Side-chain replacements in a minibinder against acylphosphatase

The target is acylphosphatase from Alphaproteobacteria: MVEDRIARRITVIGKVQGVWFRAWTIEQATAIGGIDGWVRNRMDGSVEALAAGPADKVEALIAKLHEGSPASRVDRVEVEDTPGIVGPGFVQKPTV

The starting binder is: SRIERRLRAASYIFYQRVRELRRRGRMTDAEAAFHIRNLRRTVRQGDLDNIYDALDYLRDLLQ

Every structure and binding outcome here is a computed prediction, with no experiment behind it.

Round 1. What we model here is Y57R, and it appears to leave binding to the target about the same. On the binder's third helix, Y57 lies against target G18 and V19. Arginine keeps the G18 contact, loses V19 and brings its positive charge close to target K15. Meanwhile, binder D49 gains a salt bridge with target R22, and binder D53 a hydrogen bond to the G18 backbone. Gains and losses may simply cancel, and we stay with the starting design.

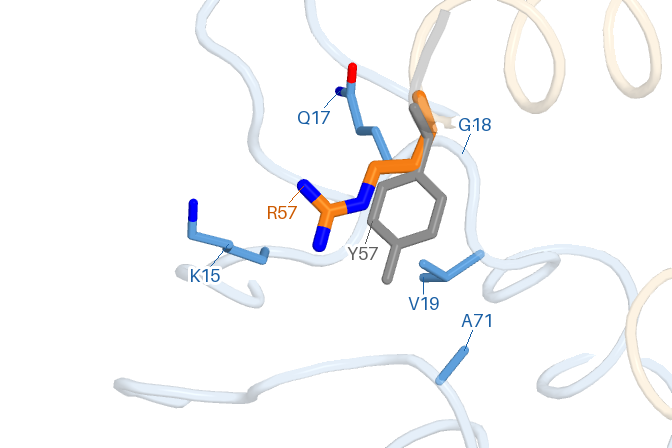
Y57R is shown near target K15, G18 and V19, with the old side chain in gray, the new one in orange and target residues in blue. Each close-up shows one of several predicted models, with close polar atoms joined by dashes; the text follows the consensus of the predictions, so the two can differ.

Round 2. The predicted effect of A54E on affinity is detrimental. A54, also on the third helix, rests its methyl group against target W20. With glutamate there, the complex cannot be modeled with confidence, so we have no new contacts to inspect. A longer, charged side chain plausibly fits badly so close to the tryptophan ring. Alanine stays.

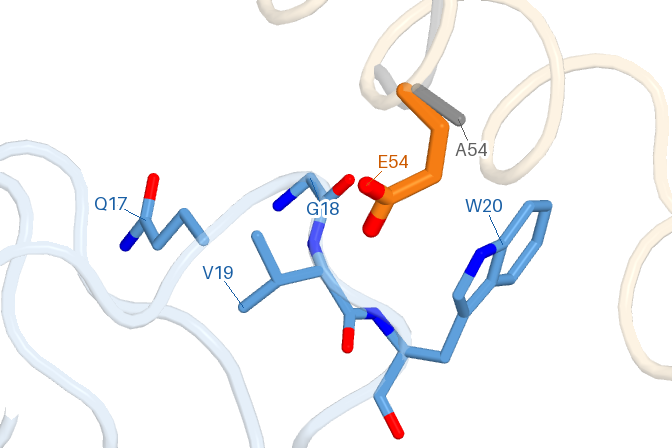
A54E is laid onto the earlier design's pose, beside target G18, V19 and W20.

Round 3. Next comes L39V, and relative to the working design, predicted binding deteriorates. L39, on the binder's second helix, only grazes target W20, yet the valine variant has no reliable bound arrangement. So faint a contact hardly explains the loss. Valine is shorter and less comfortable in a helix, so the cost may lie in the binder's own structure. We keep leucine.

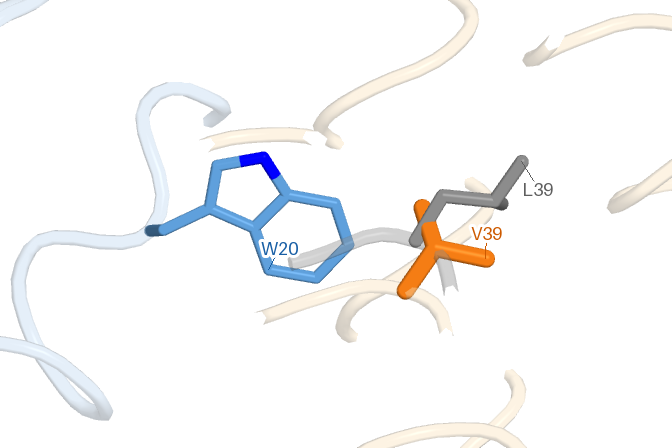
L39V is shown with target W20.

Round 4. If the binder undergoes N50S, its complex with the target is expected to form more readily. On the third helix, N50 touches target W20 and hydrogen-bonds to target R22. Serine does both with a smaller side chain, and its neighbor D49 now forms a salt bridge with R22. One reading is that a compact polar residue leaves the arginine room to reach the aspartate. N50S enters the working design.

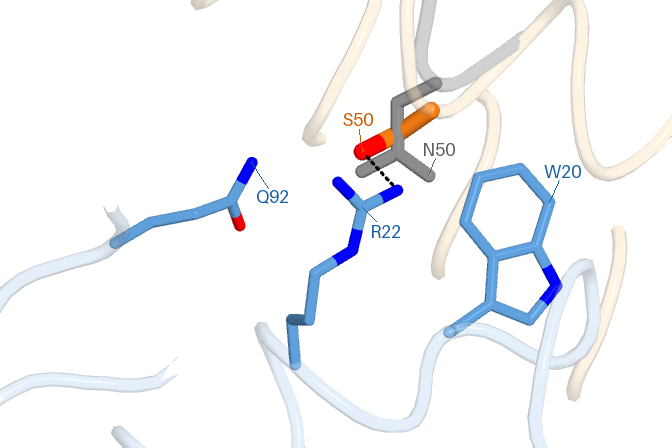
N50S is shown with target W20, R22 and Q92.

Round 5. D49W is worth a look, because it is predicted to impair binding severely. Binder D49, on the third helix, supplies the negative partner for target R22 that we have just seen. Tryptophan removes that charge and adds a large ring, and the model no longer settles on a trustworthy complex. Either the lost salt bridge or the bulk could be responsible. We retain aspartate.

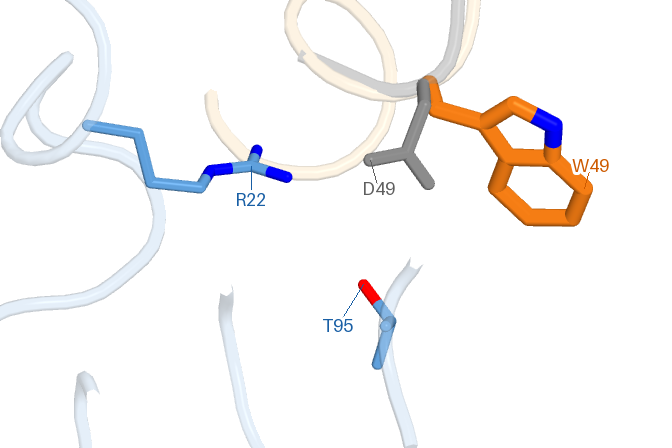
D49W is laid onto the earlier design's pose, near target R22 and T95.

Round 6. Compared with the working design, A54H is predicted to reduce affinity sharply. We are back at the binder alanine that sits against target W20, and with histidine the placement of the binder becomes uncertain. Histidine is mostly neutral, so the negative charge of glutamate is unlikely to be the whole story at this position. Both are much larger than alanine, which suggests crowding. A54 remains.

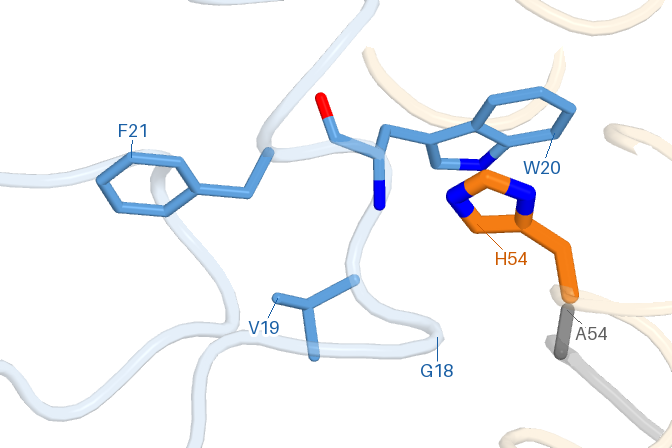
A54H is shown with target G18, V19, W20 and F21.

Round 7. The replacement modeled now is D49L, and it appears to impair binding greatly. Leucine is much closer to aspartate in size than tryptophan is, but it too cannot form a salt bridge with target R22, and again no dependable complex emerges. Taken together, the two variants suggest that the loss of the carboxylate matters more than bulk. D49 stays in place.

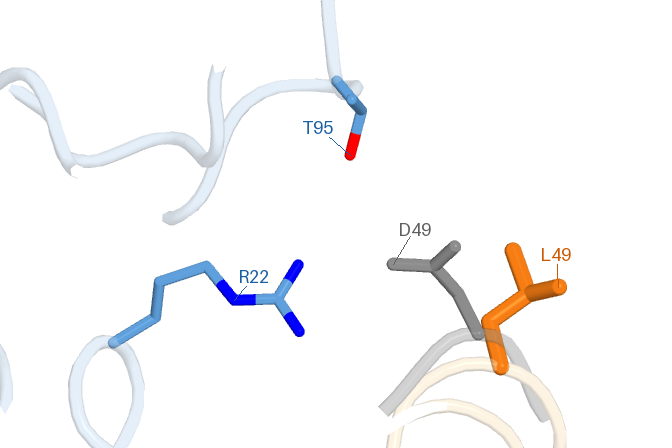
D49L is shown with target R22 and T95.

Round 8. For D47Q, the expected effect on affinity is strongly detrimental. D47 lies in the loop leading into the binder's third helix and only brushes target Q92. The glutamine variant yields no convincing bound structure, a larger effect than that contact can explain. Aspartate just ahead of a helix often stabilizes its first turn, so D47 may help position the residues facing target R22. We leave it as it is.

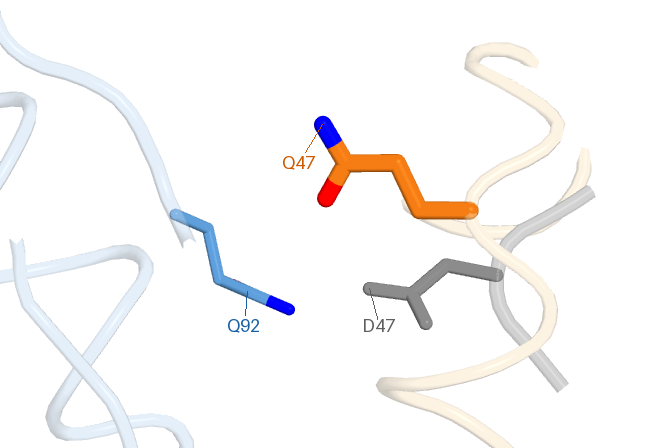
D47Q is shown with target Q92.

Round 9. We turn to F34Y, and against the working design, predicted binding improves greatly. F34, on the second helix, lies against target W20, P70 and A71, and tyrosine keeps all of those partners. The changes appear elsewhere: binder D47 hydrogen-bonds to target Q92, binder D49 hydrogen-bonds to target T95, and binder S50 loses its contact with W20. The added hydroxyl has no evident hydrogen-bond partner on the target, so it may act by subtly shifting how the binder sits. We carry F34Y forward alongside N50S.

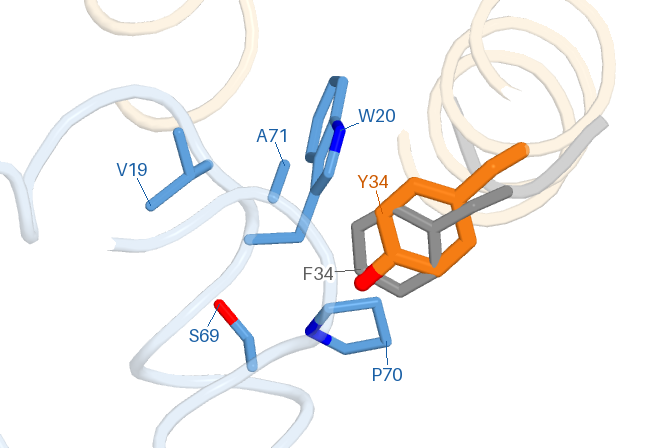
F34Y is shown with target W20, P70 and A71.

Round 10. If the binder undergoes A54Q, the complex is predicted to form far less readily. Glutamine is uncharged and well suited to helices, yet putting it in place of the methyl group against target W20 leaves the binding mode unresolved. That strengthens the inference that space is what limits position 54. The working design keeps alanine.

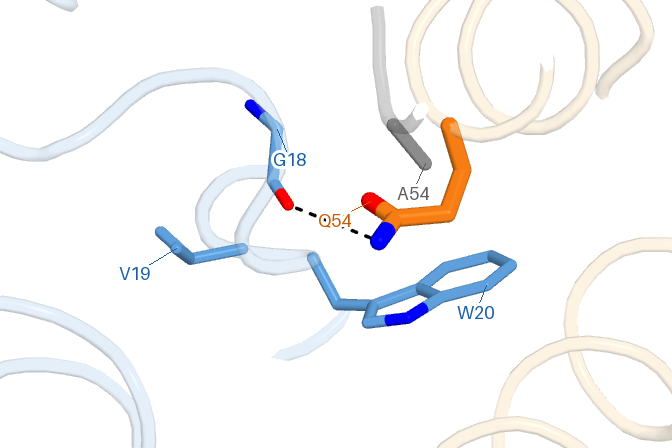
A54Q is shown with target G18, V19 and W20.

Round 11. Y57H deserves a look, because it weakens modeled binding. Like the binder's tyrosine, histidine lies against target G18 and V19, so the contacts alone do not explain the decline. Its smaller ring may cover this loop less well. Since arginine came out about even in an earlier background, reach could matter more here than having a ring. Y57 is retained.

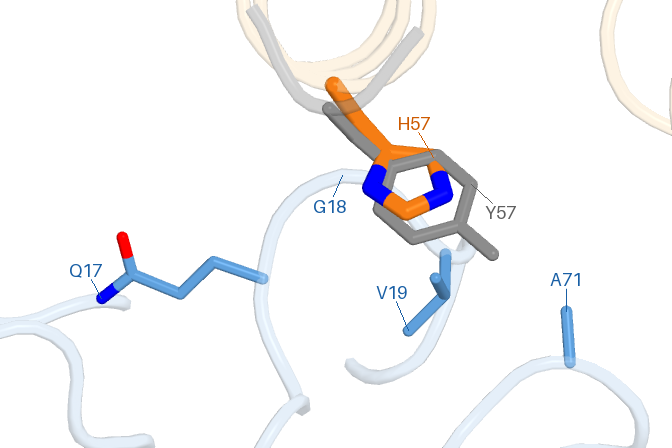
Y57H is shown with target Q17, G18, V19 and A71.

Round 12. Set against the working design, Y34E is predicted to lower affinity drastically. Binder Y34 covers the largely nonpolar patch formed by target W20, P70 and A71. With glutamate, we get no credible model of the complex. The likely reason is that a carboxylate is costly to remove from water and offers none of the broad, flat surface of an aromatic ring. Tyrosine stays.

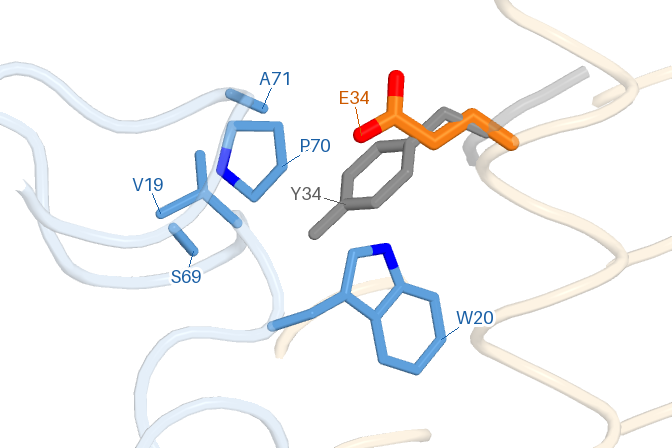
Y34E is shown with target W20, P70 and A71.

Round 13. Here we model D53S, and it appears to enhance binding greatly. In the working design, D53 on the third helix forms a salt bridge with target R22 and a hydrogen bond to target N41. Serine gives up both and hydrogen-bonds to the backbone of target G18, while binder A54 comes into contact with G18 as well. The shorter side chain may let the helix settle closer to this loop, with binder D49 still there to pair with R22. So a salt bridge can be worth trading for a closer fit. D53S joins the working design.

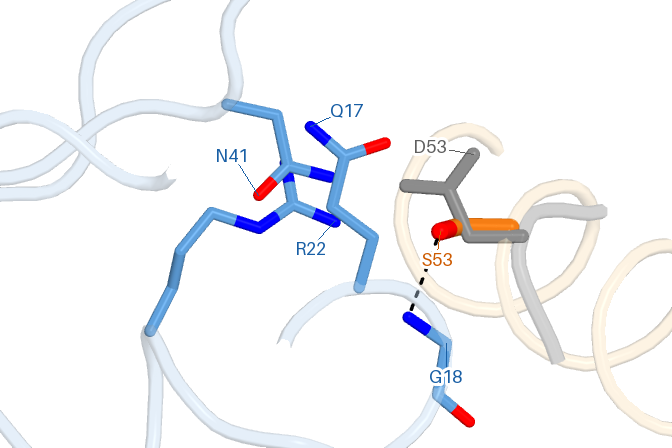
D53S is shown with target G18, R22 and N41.

Round 14. The computed effect of Y34M on affinity is unfavorable. Where the binder's tyrosine sits firmly on target W20, P70 and A71, methionine only skims them, and binder A54 loses its contact with target G18. Methionine is hydrophobic, but it is also slender and flexible. With phenylalanine and glutamate in mind too, we can infer that this patch prefers a broad aromatic ring. We keep Y34.

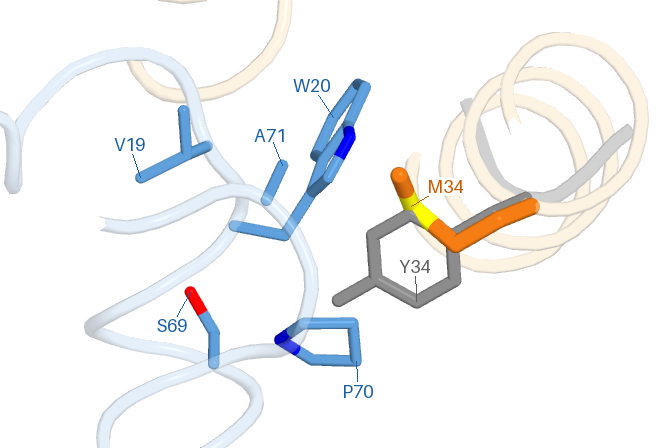
Y34M is shown with target W20, P70 and A71.

Round 15. Now take S50Q: relative to the working design, predicted binding deteriorates steeply. Binder S50 hydrogen-bonds to target R22. Glutamine drops that bond, reaching instead to target W20 and hydrogen-bonding to the backbone of target A23. Binder R41 also regains a salt bridge with target E27 that was present at the start. More contacts evidently need not mean a better prediction. Across serine, asparagine and glutamine, the shortest fares best, perhaps because it best accommodates R22. Serine stays.

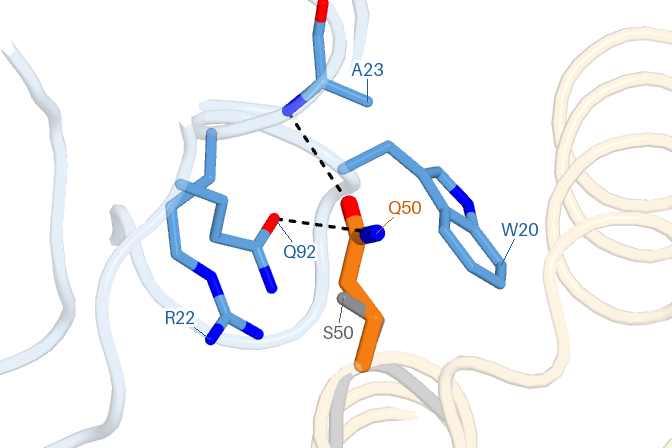
S50Q is shown with target W20, R22 and A23.

Round 16. If the binder undergoes A54L, the complex is expected to form much less readily. A54 now touches both target G18 and W20. Leucine might seem a natural partner for tryptophan, but this variant cannot be placed reliably on the target. Charged, polar and hydrophobic replacements have all fared worse here, and what they share is greater size. We keep alanine.

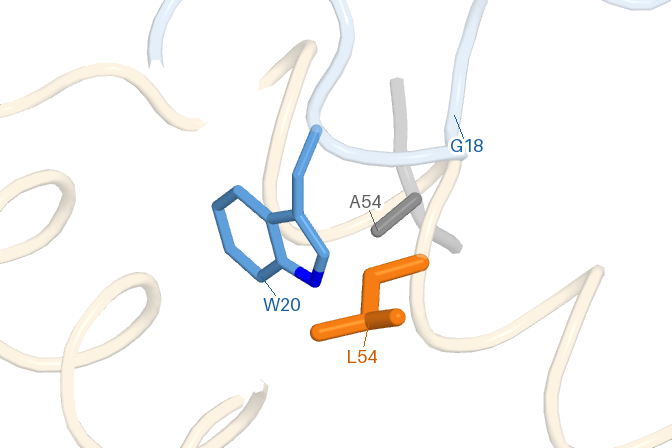
A54L is shown with target G18 and W20.

The best design overall carries F34Y+N50S+D53S. It is predicted to bind far better than the start, and its interface is modeled with confidence.

Its sequence is: SRIERRLRAASYIFYQRVRELRRRGRMTDAEAAYHIRNLRRTVRQGDLDSIYSALDYLRDLLQ

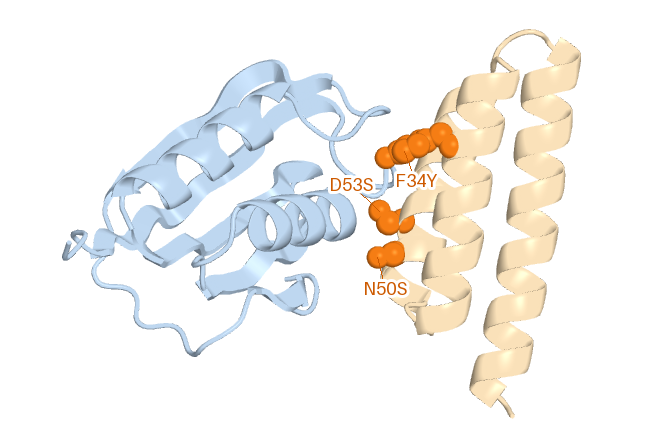
The whole final complex is shown with the target in pale blue, the binder in pale orange and the side chains that differ from the start as orange spheres.

What does this target want from a binder? The predictions favor enclosing target W20, here with binder F14, Y34, N38, L39, T42 and A54, plus a hydrogen bond from H35. Of these, only 34, 39 and 54 were varied. They favor an aromatic ring at 34, preferably tyrosine, to cover target P70 and A71 as well, leucine over valine at 39, and alanine at 54.

Along the target's G18 and V19 loop, the predictions favor a small hydrogen-bonding serine at binder position 53 and tyrosine at 57, where arginine is about even in the starting background. Around target R22, they favor aspartate at binder position 49, which also reaches target T95, and serine at 50. Aspartate at 47 adds a hydrogen bond to target Q92.

The changes they disfavor are enlarging binder position 54, lengthening 50, removing the ring at 34, putting histidine at 57, and giving up the aspartate at 47 or 49.